# Side-chain chemistry at a nanobody interface with ribosomal protein uL22

A helical surface that mixes nonpolar side chains with acids and bases poses a double problem: a binder must fit its shape and compensate any polar groups that it screens from water. Here that surface belongs to large ribosomal subunit protein uL22 of *Erythrobacter litoralis*, and the binder is a nanobody. All structures and outcomes below are computed predictions, and none comes from an assay.

Target sequence: MGKAKSPRRVADNEALAVGTTIRGSAQKLNLVAELIRGKKAEEALNILAFSKKAMARDASKVLASAIANAENNHDLDVDALVVAEASVGKSITMKRFHTRGRGKSTRILKPFSKLRIVVREVEEA

Starting nanobody: QLQLVESGGGLVQAGGSMRLSCAASRNSGNMSVGWHRQAPGKQRELVAKILRGFTLYADSVKGRFTISRDNTKNTVYLQMNSLKVEDTAVYYCAALDYPLDLEYWGQGTQVTVSS

Backbone model:
């Protein structure tokens, strides 16, 4: 059903980072990603640093990586960065089996998600 | 490994100032370095953090505390002004190396603010 999407290339004023094995559901991670979309990088870091959500720490690591990439590899002004994309997908599901006392098994699923963050240098951010 | 050594804590009167230092045993300029504090009977909380050029502060300390970094000494400072009794806590320095997903902690330094 439908075509596979081609990966978007990033523009010269953008930098990318991906976290591929973040423990938790994509729905919960997307709630965290929504908090930072469109925010200045500094504001986004602050939101994540003071969030009580467990996945916020993982999101902060991905954002920090995108900022580092922007500065080190693309020579962008980190004070002018905004979070242009914060997209979430499923990564893997770790399956575990737990045997009950009457010989039956219960499947326990541990979802993992991925987070893609693109930061963009903007003049008026 | 990375070792962090805190210094500068002690007793100070309310309204006073104090500067904490966190000396790293090697270059930590590419790491996130921050100060956390834990008051008696409370959970540890982030106070301030520096990452590259970004500085982040808890609302309770904004305008009074300033975090800074001296890369020539591999040292991060927390300048604490207009101290309040509520700032009394053990202050911990922590560094996070994002590429290696490693977290390093100092031993803590006591800050006591008397009225």
């Amino acid at each position: 059903m439908g075509k596979a999407k081609s990966p978007r290339r990033v523009a010269d004023n953008e930098a990318l980072a991906v976290g591929t094995t973040i423990r938790g559901s994509a729905q919960k991670l997307n709630l965290v990603a929504e908090l930072i979309r469109g925010k200045k990088a500094e504001e986004a870091l602050n939101i994540l640093a003071f969030s009580k959500k467990a996945m916020a720490r993982d999101a902060s690591k991905v954002l920090a990586s995108a900022i580092a990439n922007a500065e080190n590899n693309h020579d962008l002004d980190v004070d002018a960065l905004v979070v242009a994309e914060a997209s979430v997908g499923k990564s893997i599901t770790m399956k575990r089996f737990h045997t009950r006392g009457r010989g039956k098994s219960t499947r326990i699923l541990k979802p993992f998600s991925k987070l893609r963050i693109v930061v963009r240098e903007v003049e008026e951010a | 490994q990375l070792q962090l050594v805190e210094s500068g804590g002690g007793l100070v009167q309310a309204g006073g100032s104090m500067r904490l230092s966190c000396a790293a045993s090697r270059n930590s300029g590419n790491m996130s370095v921050g100060w956390h504090r834990q008051a008696p009977g409370k959970q540890r909380e982030l106070v301030a953090k520096i990452l590259r050029g970004f500085t982040l502060y808890a609302d309770s300390v904004k305008g009074r505390f300033t975090i800074s970094r001296d890369n020539t000494k591999n040292t991060v400072y927390l300048q604490m002004n207009s101290l309040k009794v509520e700032d009394t806590a053990v202050y911990y320095c922590a560094a996070l190396d994002y590429p290696l997903d490693l977290e390093y902690w100092g031993q803590g330094t006591q800050v006591t603010v008397s009225s």

Numbering runs sequentially along each chain and follows no antibody scheme. Residues belong to the binder unless assigned to the target. Each variant is made from the running best, initially the starting nanobody.

## CDR3 and the CDR2 turn

Predicted engagement of the target wanes with the Asp101 to Leu swap. In the starting design, this CDR3 aspartate forms a salt bridge with target Lys61, whereas the variant cannot be placed reliably. Leucine has a similar shape but no charge, which suggests that the ion pair matters. Asp101 stays.

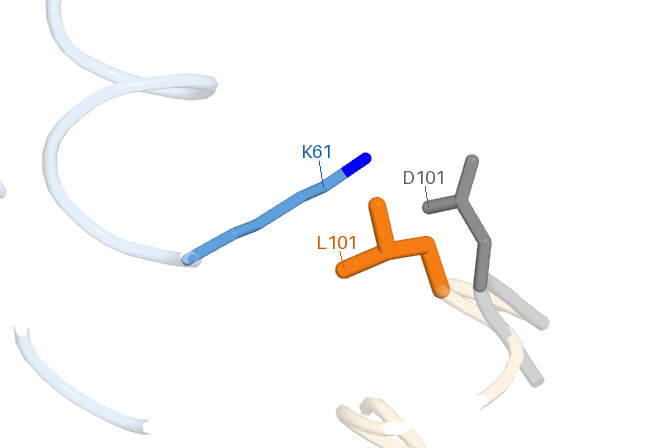
Asp101 to Leu near target Lys61, overlaid on the earlier pose, with the old side chain gray, the new one orange and target residues blue. Here and below, any dashes link polar atoms that lie close in one sampled model; a bond that most other predictions lack is treated as absent in the text.

With Phe54 swapped to Lys, modelled binding is weaker than for the running best. The CDR2 phenylalanine lies against target Ala41, Glu42, Leu45, Ile67 and Val78, and the variant has no dependable binding mode. This largely nonpolar patch probably cannot repay the cost of stripping water from a charged amine, so Phe54 is retained.

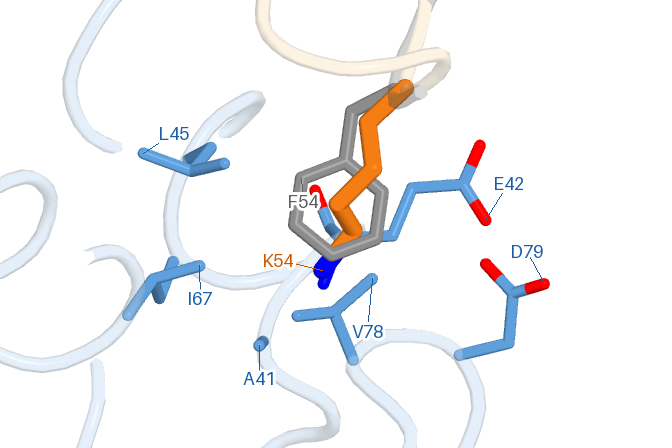
Phe54 to Lys, overlaid on the earlier pose, among target Ala41, Glu42, Leu45, Ile67 and Val78.

Should Leu51 to Val and Gly53 to Arg be adopted, the target is expected to be held more tightly. Val51 keeps the contact with target Leu45 but no longer reaches target Ala64. Gly53 has no lasting partner, while Arg53 rests on target Val78 and pairs with target Asp79. Reaching this acidic loop plausibly helps, although the two swaps are not tested separately. Both enter the running best.

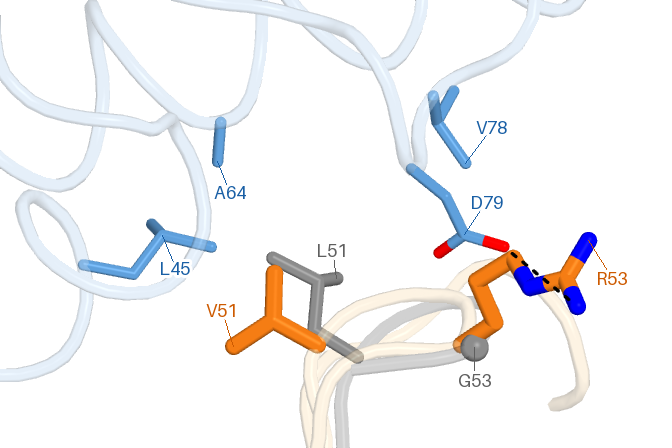
Leu51 to Val and Gly53 to Arg, with target Leu45, Ala64, Val78 and Asp79.

In CDR3, swapping Tyr98 to Trp and Glu103 to Asp leaves predicted binding about as it is. Position 98 trades contact with target Lys61 for target Ser65, and the shorter acid at 103 still pairs with target Arg57. The larger ring appears to move a contact without adding much, and neither swap is kept.

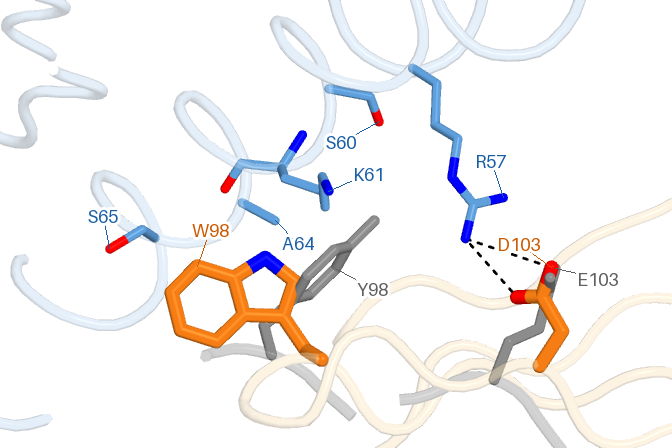
Tyr98 to Trp and Glu103 to Asp, with target Arg57, Lys61, Ala64 and Ser65.

## CDR2 and CDR3 against the target helices

The variant combining Phe54 to Asn with Leu56 to Lys shows far poorer computed binding. In the running best, Phe54 covers the nonpolar patch, and Leu56 touches target Leu45 and Asn46. No credible complex emerges after the swaps, probably because both replacements bring strongly hydrated groups to the surface around target Leu45. The pair is dropped.

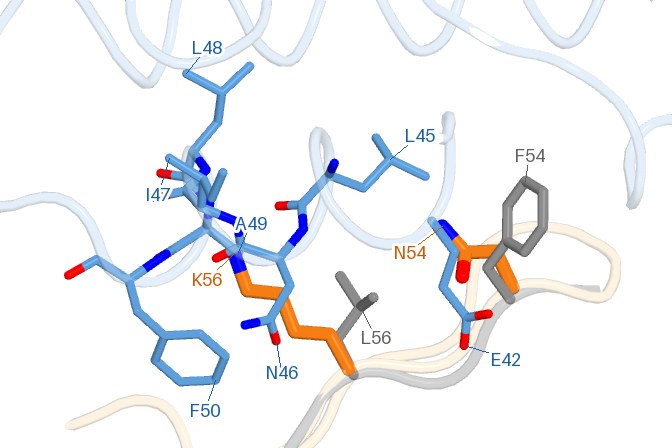
Phe54 to Asn and Leu56 to Lys, overlaid on the earlier pose, near target Glu42, Leu45, Asn46 and Phe50.

A variant with Leu56 to Gln and Tyr98 to Asn is built from the running best, and it is predicted to be much the weaker binder. The original side chains meet target Leu45 and Asn46, and target Lys61, respectively. With the amides, the binder's placement is uncertain. Losing nonpolar surface in two loops is a likely cause, though the share of each is unknown, and both swaps are discarded.

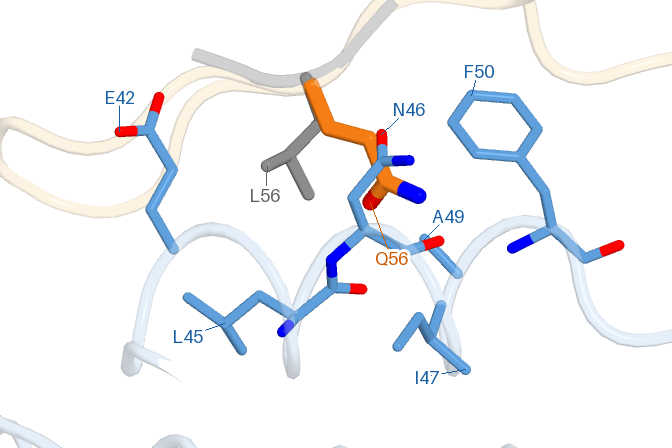
Leu56 to Gln, overlaid on the earlier pose, near target Leu45, Asn46, Ala49 and Phe50.

Modelled engagement of the target intensifies when Tyr98 is swapped to Leu. Tyrosine touches only target Lys61 in the running best, whereas leucine also meets target Ala64 and Ser65. A branched aliphatic group may settle against these small helical residues more closely than a flat ring or a polar amide. Leu98 is carried forward.

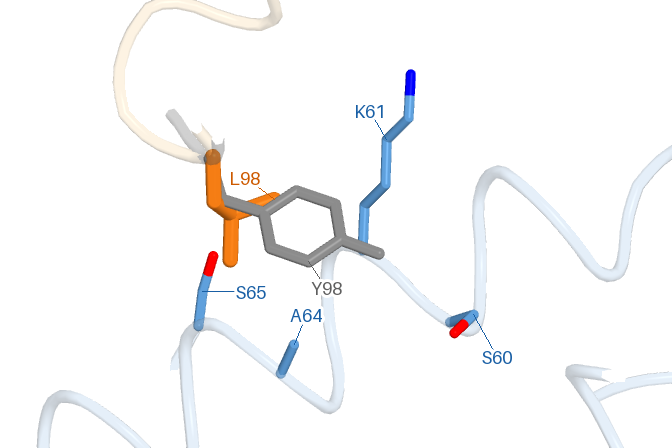
Tyr98 to Leu, with target Ser60, Lys61, Ala64 and Ser65.

With Phe54 to Arg and Leu56 to His in place, predicted binding is far weaker than for the running best. The packing of both original residues around target Leu45 gives way to an unresolved arrangement. Although target Glu42 and Asp79 border Phe54, nearby acids seem insufficient to make this patch suit a cation. Neither swap is adopted.

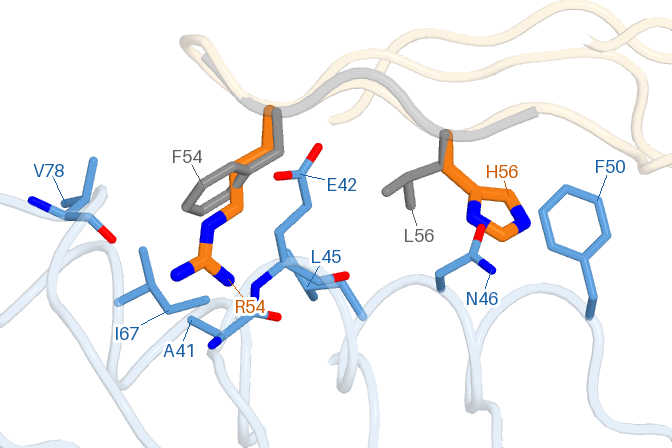
Phe54 to Arg and Leu56 to His, overlaid on the earlier pose, among target Glu42, Leu45, Asn46, Ile67 and Val78.

Should Leu98 to Tyr and Glu103 to Trp be adopted, the target is expected to be held far more weakly. The variant, which has no trustworthy docked position, gives up both the leucine lying along target Lys61, Ala64 and Ser65 and the acid paired with target Arg57. Because an earlier running best docks with Tyr98, Trp103 probably contributes through lost charge or added bulk. Leu98 and Glu103 remain.

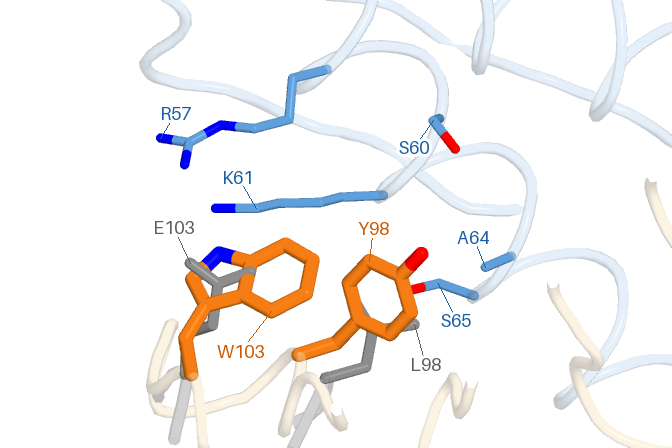
Leu98 to Tyr and Glu103 to Trp, with target Arg57, Lys61, Ala64 and Ser65.

## Along CDR2

Within CDR2, swapping Arg52 to Lys and Leu56 to Ala greatly weakens computed binding. Lys52 preserves the salt bridge to target Glu71 and the hydrogen bond to target Asn72, but leaves target Ile67. Position 56 exchanges target Leu45 for target Phe50. Elsewhere, Leu98 loses target Lys61, Val51 reaches target Ala64, and Thr55 gains a backbone hydrogen bond to target Glu42. These mixed changes do not explain so large a decline, and the variant is set aside.

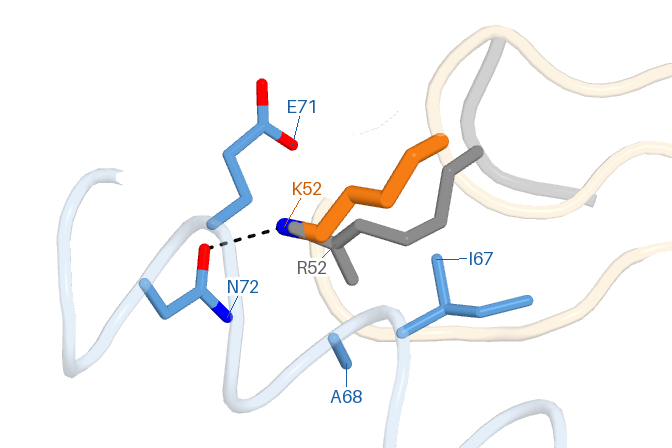
Arg52 to Lys, with target Ile67, Ala68, Glu71 and Asn72.

The variant combining Phe54 to Leu with Leu56 to Ala shows better predicted binding. Leu54 retains target Ala41, Glu42, Ile67 and Val78 while releasing target Leu45 and Asp79, and Ala56 still touches target Leu45 and Asn46. Hydrogen bonds appear from Lys49 to target Ser60 and from the Thr55 backbone to target Glu42, and Val51 meets target Ala64. Two smaller nonpolar side chains may let CDR2 sit closer. Both swaps join the running best.

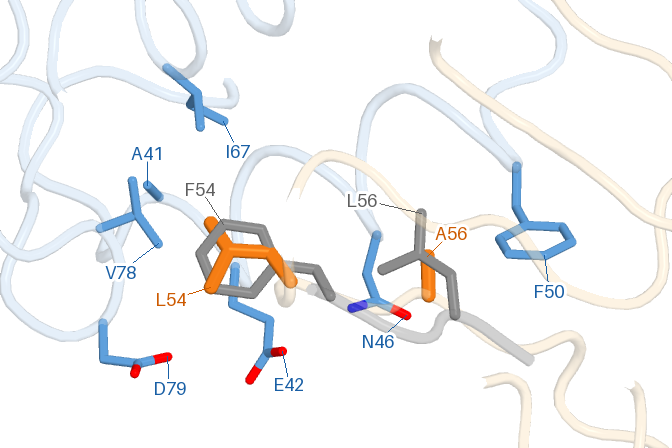
Phe54 to Leu and Leu56 to Ala, with target Ala41, Glu42, Asn46, Ile67 and Val78.

A variant with Arg52 to Asn and Tyr57 to Leu is built from the running best, and it is modelled as neither clearly stronger nor weaker. Asn52 hydrogen bonds to target Glu71 and Asn72, perhaps offsetting the lost salt bridge and packing, while Leu98 parts from target Lys61. Position 57 bonds to target Asn46 through its backbone, which either residue can supply. The running best is unchanged.

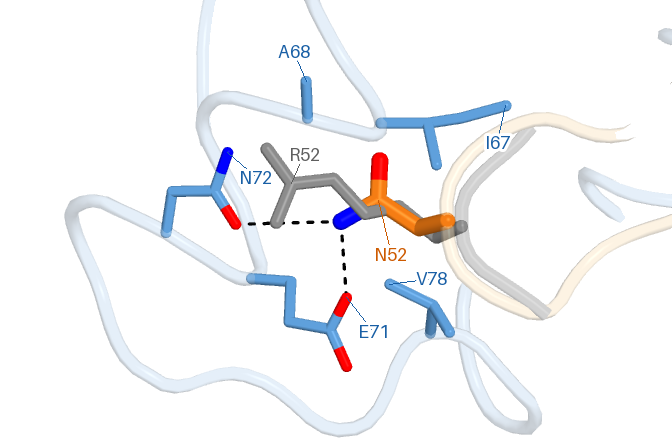
Arg52 to Asn, with target Ile67, Ala68, Glu71 and Asn72.

Predicted engagement of the target wanes with Ala56 to Ser. Serine adds a hydrogen bond to the backbone of target Asn46 but loses target Leu45, which Leu54 now touches. The new bond probably fails to repay the removal of water from the hydroxyl, and Ala56 stays.

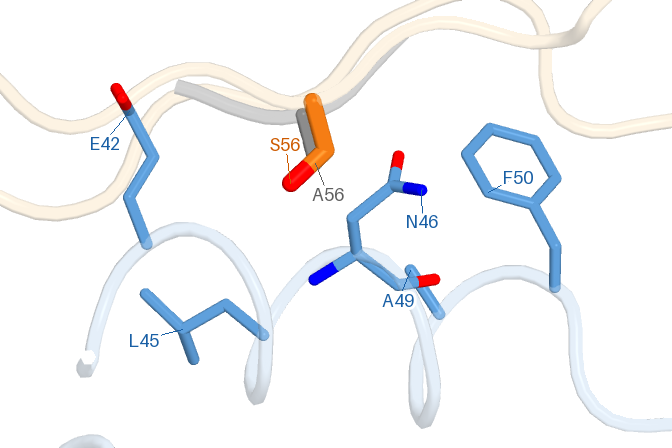
Ala56 to Ser, with target Leu45, Asn46, Ala49 and Phe50.

## CDR1 and CDR2

With Ser28 swapped to Thr, computed binding is about the same as for the running best. Neither residue at this CDR1 position makes persistent contact with the target, so the extra methyl presumably has little to act on. Ser28 is kept.

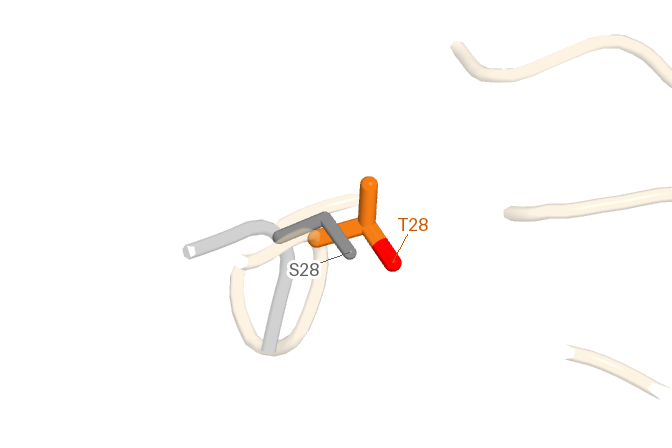
Ser28 to Thr, with no target residue near enough to be drawn.

Should Ala56 to Pro be adopted, the target is expected to be held much more weakly. Proline still touches target Leu45 and Asn46, and Leu54 gains target Leu45, but Lys49 loses its hydrogen bond to target Ser60. The contacts alone hardly account for the size of the loss. Proline restricts the backbone and lacks an amide hydrogen, so it may strain a segment whose flanking residues bond to the target through their backbones. The swap is rejected.

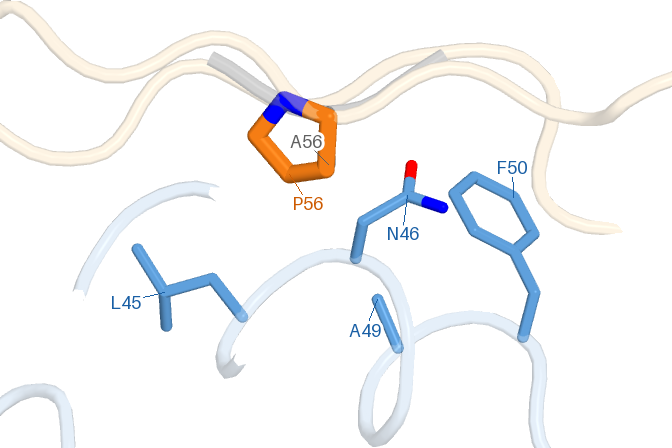
Ala56 to Pro, with target Leu45, Asn46, Ala49 and Phe50.

Made alone in CDR2, the Arg52 to Lys swap strengthens predicted binding. Lysine keeps arginine's contacts with target Ile67, Ala68, Glu71 and Asn72 and adds packing against that glutamate, although Leu98 loses target Lys61. Its slimmer tip may fit the helix better, and it is adopted. This design differs from the poorly performing Lys52 and Ala56 variant only in having Leu54 for Phe54, so leucine is strongly favored there in this setting.

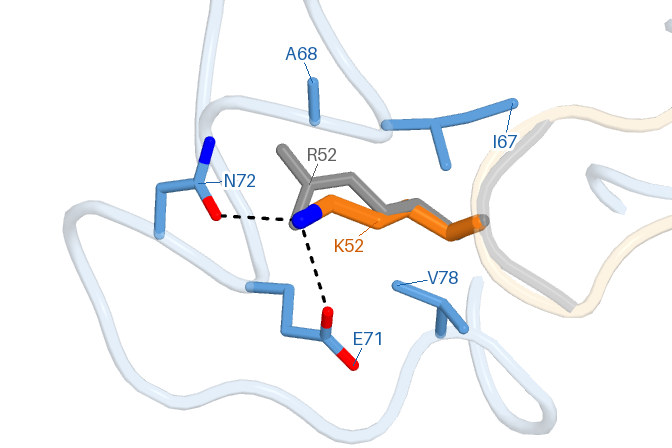
Arg52 to Lys, with target Ile67, Ala68, Glu71, Asn72 and Val78.

## The whole interface

The best design overall carries Val51, Lys52, Arg53, Leu54, Ala56 and Leu98. It is predicted to bind far better than the starting nanobody, and its interface is modelled with confidence.

Final nanobody: QLQLVESGGGLVQAGGSMRLSCAASRNSGNMSVGWHRQAPGKQRELVAKIVKRLTAYADSVKGRFTISRDNTKNTVYLQMNSLKVEDTAVYYCAALDLPLDLEYWGQGTQVTVSS

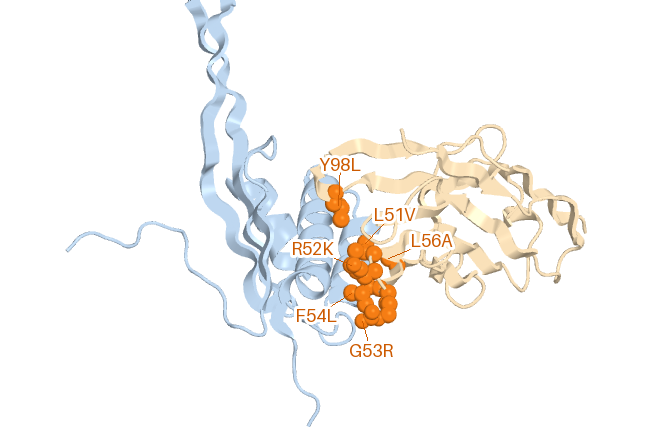
The final complex, with the target pale blue, the binder pale orange and side chains that differ from the start as orange spheres.

The predictions favor an interface carried mainly by CDR2, with a compact nonpolar center. Val51, Leu54 and Ala56 cover the surface around target Leu45, Ile67 and Val78, while Leu46 and Ala58 meet target Phe50. The backbones of Thr55 and Tyr57 supply hydrogen bonds to target Glu42 and Asn46.

Around this center, the models favor complementary charge. Lys52 and Arg53 face the acidic edge formed by target Glu71, Asp77 and Asp79, although a neutral hydrogen bond donor appears tolerable at 52. In CDR3, the preferences are leucine at 98 beside target Ala64 and aspartate at 101 opposite target Lys61. An acid at 103 also seems prudent, though its pairing with target Arg57 is not among the final contacts.

The predictions argue against charged or polar side chains at 54 and 56, proline at 56, and hydrophobic replacements for the acids at 101 and 103. They also favor choosing positions 52, 54 and 56 together, since the value of one side chain appears to depend on the size of its neighbors.